Design review of a nanobody against a PPOX class F420-dependent oxidoreductase

The starting design is a 120-residue nanobody that sits with its CDR3 against a PPOX class F420-dependent oxidoreductase from the Terrabacteria group. All structures and binding effects here are computational predictions, with no experimental measurement behind them.

Target sequence, possibly one domain of the protein: MSNTIPETYRDLLDGAVVVTLVTLMPDNQPQATPVWASYDGTHIWVNTAKGRQKYKNMMERPKVTVLAVDPKNPYRYLEIRGEVQEVNEEQGLEHINSLSELYRGEPDYYRRNEAMRGKETRVVFKIKPTNVNASG

Starting nanobody: DVQLVESGGGLVQAGGSLGLSCAASGTILRYFPVGWYRQAPGKQREMVATSATDGSTNYADSAKGRFTISRDNAKNTVYLQMNSLKPEDTAVYYCNYYEWDPDGNLHHYWGQGTQVTVSS

Numbering runs sequentially along each chain and follows no antibody scheme. In CDR3, the binder's Trp100 and Pro102 lie on a largely hydrophobic target patch around Pro34 and Trp36, flanked by Glu99 and Asp103, which pair with target arginines. CDR1 rests where a target helix ends, at Arg104 and Gly105, and CDR2 reaches the target's Lys72. Substitutions always refer to the binder, and each trial modifies the working design, the best found up to that point.

With the starting design as the baseline, G26A, D54P and Y109D in trial 1 sharply lower predicted affinity. The binder's Tyr109 had hydrogen-bonded to the target's Arg112, which Gly26 grazed, and Asp54 had formed a salt bridge with the target's Lys72. Aspartate might complement an arginine, but it is much shorter than tyrosine. The variant has no dependable pose, so the cause stays open.

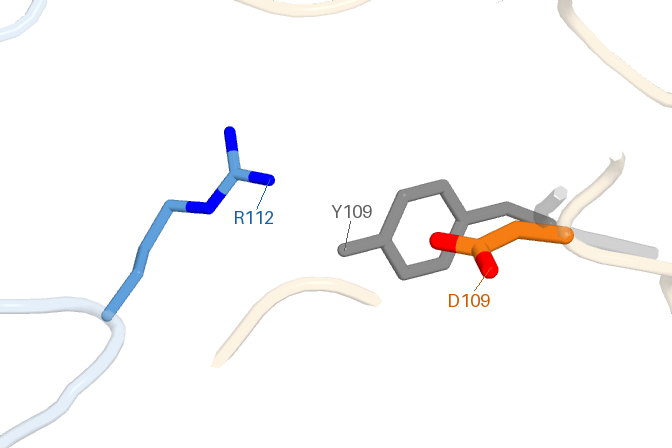
Y109D beside the target's Arg112, overlaid on the earlier pose, with the old side chain gray, the new one orange and target residues blue. Each close-up shows one of several predicted models, with close polar atoms joined by dashes; a bond that most other predictions lack is treated as absent in the text.

Once T27L, F32M and Y97Q are made in trial 2, the predicted interaction is severely undermined, and the binder cannot be placed reliably. Phe32 in CDR1 had packed against the target's Arg104, while Thr27 and Tyr97 only brushed its Arg112. Trading a flat ring for flexible methionine may cost packing, though any of the three could be responsible.

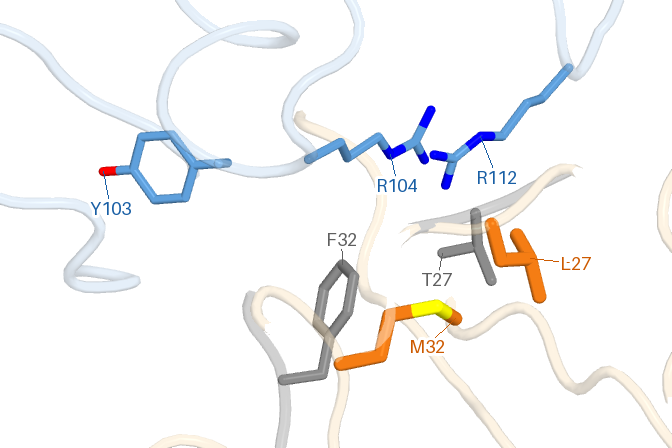
T27L and F32M with the target's Tyr103, Arg104 and Arg112.

As for I28L, E99D and G104L in trial 3, the binder is predicted to bind far worse, with an uncertain pose. Ile28 had rested on the target's Gly105, Glu99 had bridged its Arg104 and Arg112, and Gly104 had made a backbone hydrogen bond with its Pro34. Aspartate may fall short of the arginines, and leucine may be too bulky where glycine lay so close to the target strand.

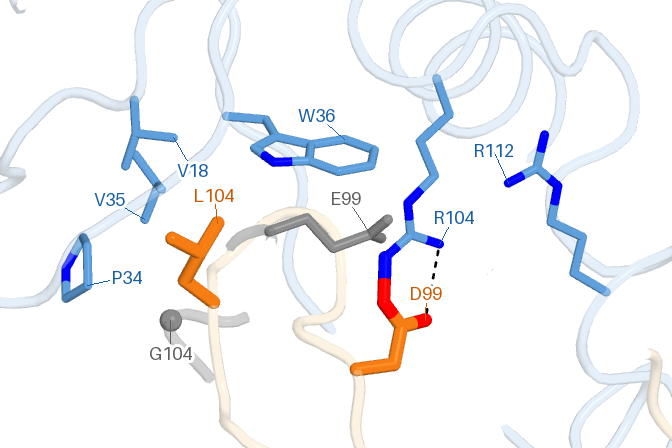
G104L and E99D with target residues including Pro34, Arg104 and Arg112.

Trial 4 evaluates D54Y, Y97E and D101M, and the computed verdict is strongly unfavorable. Tyrosine removes the charge that paired with the target's Lys72. The binder's Tyr97 and Asp101 had been marginal contacts, the former with the target's Arg112 and the latter with its Trp36 and Arg104. No credible complex emerges to show which change matters.

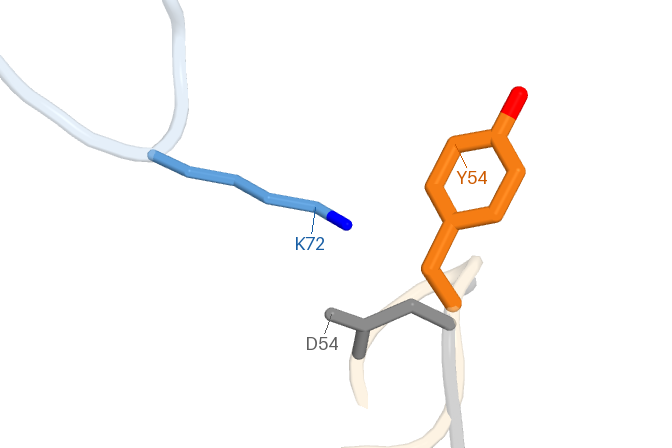
D54Y near the target's Lys72, overlaid on the earlier pose.

With E99D and D101Y in trial 5, binding is expected to be heavily disfavored, and the pose is unresolved. The acid facing the target's Arg104 and Arg112 is again shortened, which may weaken those salt bridges despite preserving the charge. A large ring also replaces Asp101 at the edge of the target's Trp36, so shortening is not tested alone.

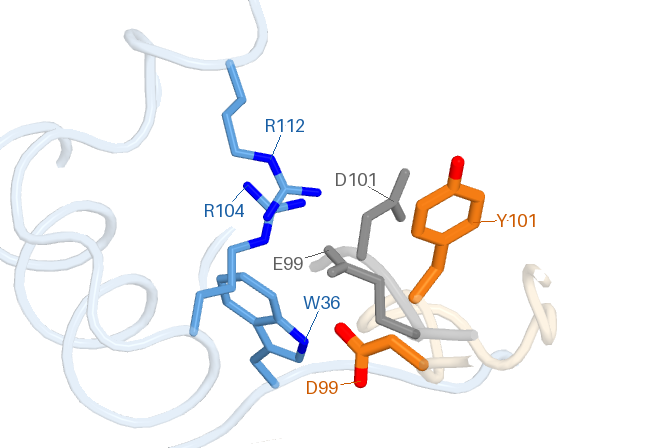
E99D and D101Y with the target's Trp36, Arg104 and Arg112, overlaid on the earlier pose.

Against the working design, W100A and P102M in trial 6 greatly reduce predicted affinity. Trp100 had covered the target's Val18 and Pro34, with a backbone hydrogen bond to Trp36, and Pro102 had nestled against the target's Trp36, Ile96 and Tyr109. Alanine offers little hydrophobic surface and methionine lacks proline's rigidity, which could explain why no settled pose is found.

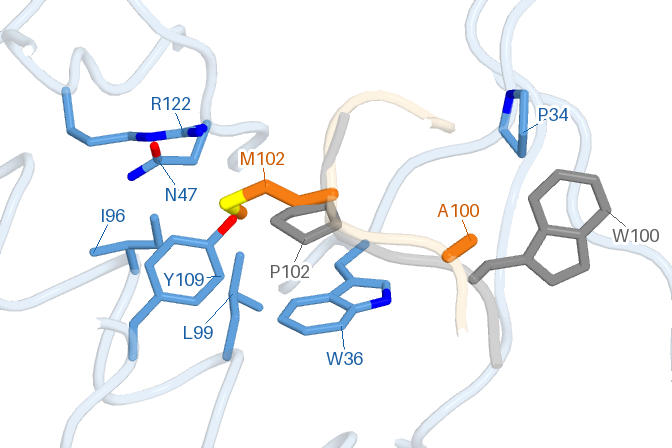
P102M and W100A among target residues including Pro34, Trp36, Ile96 and Tyr109.

When G26D, E99S and D103N are made in trial 7, the modelled interaction is badly weakened and its geometry is unclear. Serine and asparagine can hydrogen-bond, but cannot replace the salt bridges from Glu99 to the target's Arg104 and Arg112, or from Asp103 to its Arg52 and Arg122. A new acid at binder position 26, formerly just within reach of Arg112, appears not to compensate.

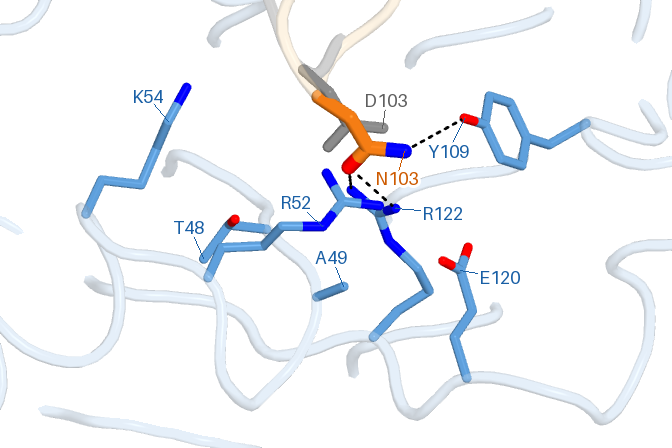
D103N with target residues including Arg52, Glu120 and Arg122.

For E99S, W100F and P102G in trial 8, the prediction is much poorer binding, without a trustworthy pose. The binder loses the charge facing the target's Arg104 and Arg112, carries a smaller ring where it met Val18 and Pro34, and gives up the proline against Trp36. Glycine may also loosen CDR3. With so much altered, phenylalanine itself cannot be judged.

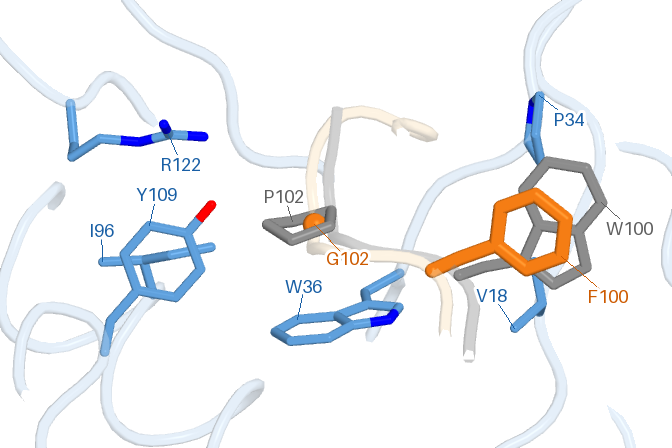
P102G and W100F with target residues including Val18, Pro34 and Trp36.

Trial 9 tests F32M and D101P, and the predicted effect is very unfavorable. Methionine again replaces the ring that lay on the target's Arg104. Asp101 had little contact with the target, but proline restricts the backbone and might distort the loop between the binder's Trp100 and Pro102. No reliable structure is available to check this.

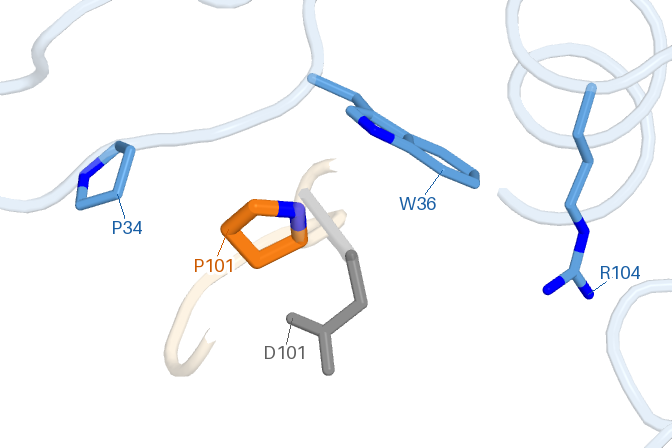
D101P near the target's Pro34, Trp36 and Arg104.

Under Y31F and D103F in trial 10, the modelled interaction is strongly disfavored and the placement doubtful. The binder's Tyr31, which lay against the target's Arg104 and Gly105, loses only a hydroxyl. Replacing Asp103 seems the likelier problem, since it puts a bulky, uncharged ring where the target's Arg52 and Arg122 had an acidic partner.

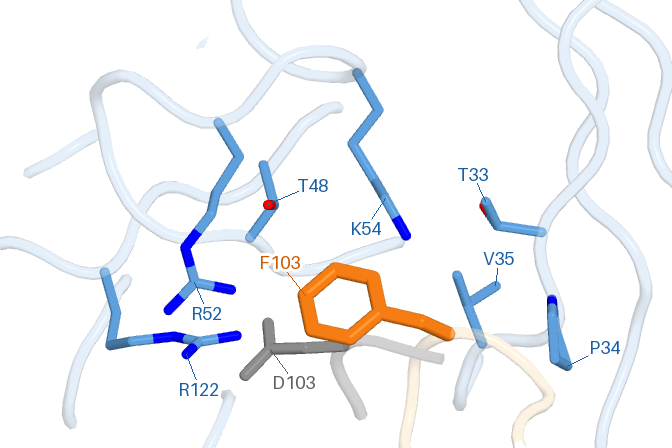
D103F with target residues including Arg52, Lys54 and Arg122, overlaid on the earlier pose.

Relative to the working design, D101S and D103I in trial 11 cut predicted affinity steeply, leaving no convincing pose. Serine removes a charge near the target's Trp36 and Arg104, and isoleucine cannot pair with its Arg52 and Arg122. Asparagine, phenylalanine and isoleucine at binder position 103 have all accompanied large losses, suggesting that the charge matters. Nothing has yet been carried forward.

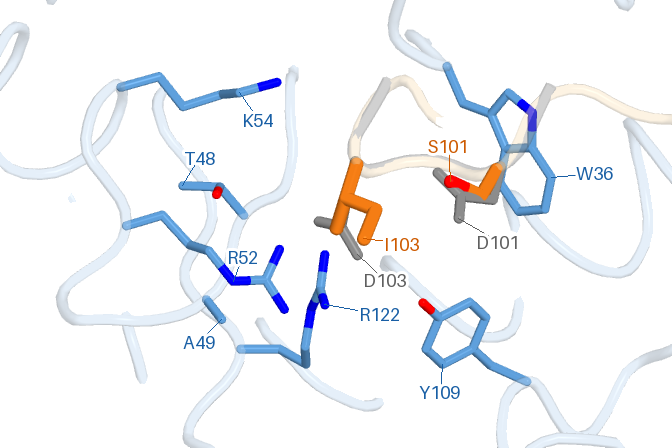
D103I and D101S with target residues including Trp36, Arg52 and Arg122.

Once I28L, Y31N and G104S are made in trial 12, the predicted interaction is strengthened, and this becomes the working design. Leu28 keeps the packing on the target's Gly105 and adds both packing and a backbone hydrogen bond with Arg104. Asn31 trades tyrosine's contacts for packing on the target's Ala16 and a hydrogen bond to the backbone of its Tyr103. Ser104 still hydrogen-bonds to the target's Pro34 backbone, and now also packs on Thr33 and Pro34 and hydrogen-bonds to Lys54. Small polar side chains seem well suited to these nearby polar groups, though the credit is shared.

Elsewhere, the binder's Gly26 and Thr27 gain hydrogen bonds to the target's Arg112, and Phe32 shifts from the target's Arg104 to its Tyr103. Trp100 leaves the target's Val18 and Asp54 loses its salt bridge with Lys72, so neither contact appears essential. I28L was also in trial 3, which points to the other substitutions there as the source of that loss.

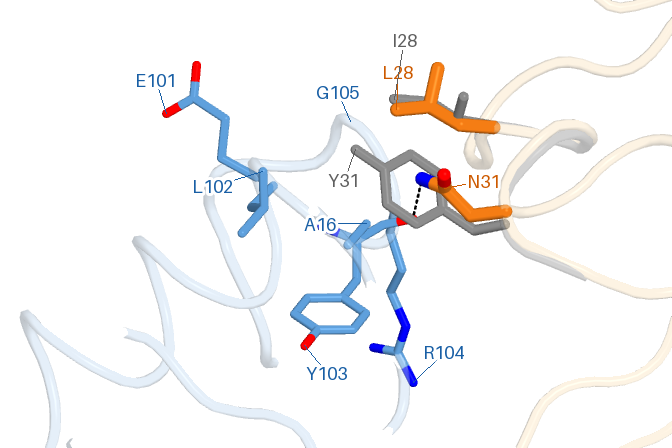
Y31N and I28L with target residues including Ala16, Tyr103, Arg104 and Gly105, the old binder overlaid on the new pose.

As for D54T, D101T and S104T in trial 13, the binder is expected to bind far worse than the new working design, and its pose is indeterminate. Asp54 had made a backbone hydrogen bond with the target's Pro71 and packed on Lys72, while Asp101 remained peripheral. Threonine keeps the hydroxyl of Ser104, but its extra methyl might crowd the target's Thr33 and Pro34.

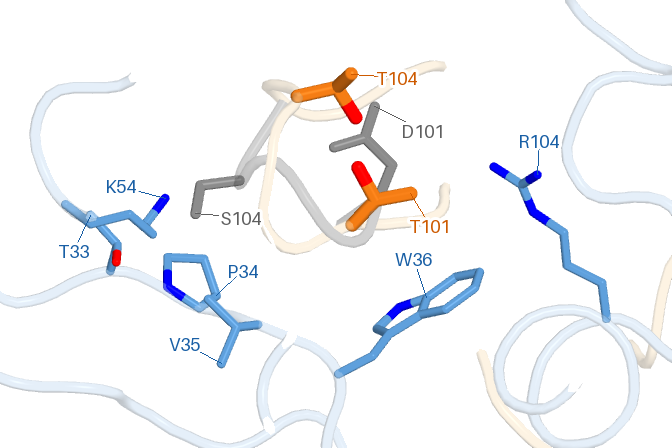
S104T and D101T with target residues including Thr33, Pro34 and Lys54, overlaid on the earlier pose.

Trial 14 evaluates L28D, W100I and S104G, and the computed call is strongly unfavorable. Asp28 keeps the backbone hydrogen bond with the target's Arg104 but loses leucine's packing on Arg104 and Gly105. Gly104 keeps a backbone bond to the target's Pro34 while giving up serine's packing and its link to Lys54. Ile100 retains tryptophan's contacts and adds the target's Val18, and the binder's Asp103 no longer sits close to the like-charged target Glu120. Those apparent gains fall short, suggesting that the lost side-chain contacts matter more.

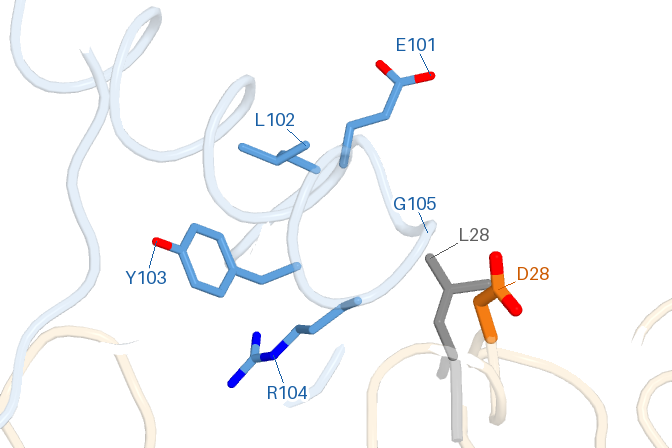
L28D with target residues including Tyr103, Arg104 and Gly105.

With D54T, Y97W and Y109V in trial 15, predicted binding is heavily disfavored, and no clear pose results. The binder's Tyr97 and Tyr109 had both hydrogen-bonded to the target's Arg112, with Tyr109 also packing against it. Both hydroxyls go, and valine removes a ring as well, which may leave that arginine poorly supported. Threonine beside the target's Pro71 and Lys72 could also contribute.

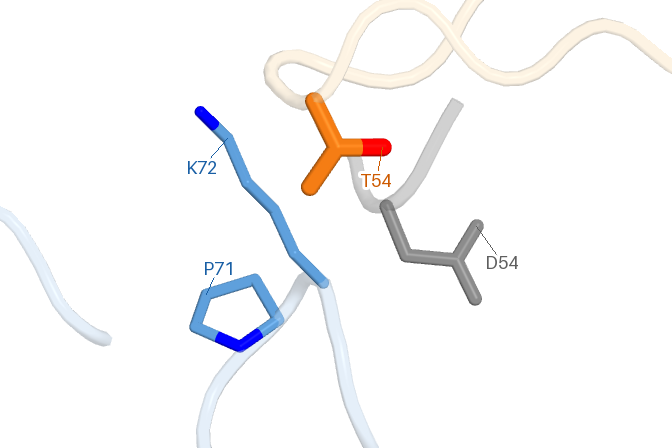
D54T beside the target's Pro71 and Lys72.

Taking the working design as the baseline, D54G and Y109F in trial 16 raise predicted affinity, and both are kept. Gly54 gives up the backbone hydrogen bond to the target's Pro71 and the packing on Lys72, while neighboring Thr53 comes to rest on Pro71. Phe109 loses tyrosine's hydrogen bond and packing, and only skims the target's Arg112. These mostly lost contacts do not explain the gain. Glycine may let CDR2 settle in a way that proline, tyrosine and threonine do not, and phenylalanine keeps a ring that aspartate and valine lack, but neither substitution is isolated.

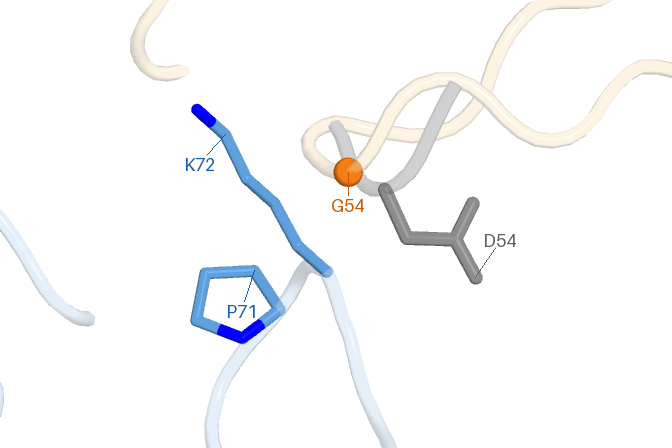
D54G beside the target's Pro71 and Lys72.

The best design overall comes from trial 16 and carries I28L, Y31N, D54G, G104S and Y109F. It is predicted to bind far better than the start, with moderate confidence in the modelled interface.

Final nanobody: DVQLVESGGGLVQAGGSLGLSCAASGTLLRNFPVGWYRQAPGKQREMVATSATGGSTNYADSAKGRFTISRDNAKNTVYLQMNSLKPEDTAVYYCNYYEWDPDSNLHHFWGQGTQVTVSS

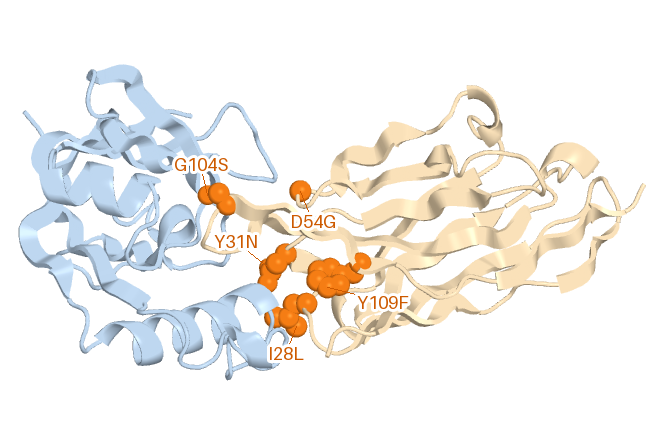
The final complex, with the target pale blue, the binder pale orange and side chains that differ from the start as orange spheres.

The predictions favor a CDR3 with a hydrophobic center and acidic flanks: Trp100 and Pro102 on the target's Pro34, Trp36, Ile96 and Tyr109, Glu99 reaching its Arg104 and Arg112, and Asp103 paired with its Arg52 and Arg122. Binder position 104 does best with a small hydroxyl, serine, against the target's Thr33, Pro34 and Lys54. In CDR1, the favored combination is hydrophobic Leu28, polar Asn31 and aromatic Phe32 around the target's helix end. The binder's Tyr97 and the backbone of Gly26 supply hydrogen bonds to the target's Arg112, while glycine at binder position 54 and phenylalanine at 109 suffice with little direct contact.

The predictions argue against shortening Glu99, neutralizing either flanking acid, replacing the hydrophobic center, putting a charge at binder position 28 or going larger than serine at 104. Every variant replacing Asp101 also fares badly, despite its slight contact. All these substitutions came in combinations, most without a reliable pose, so they are cautions about each position and do not establish individual effects.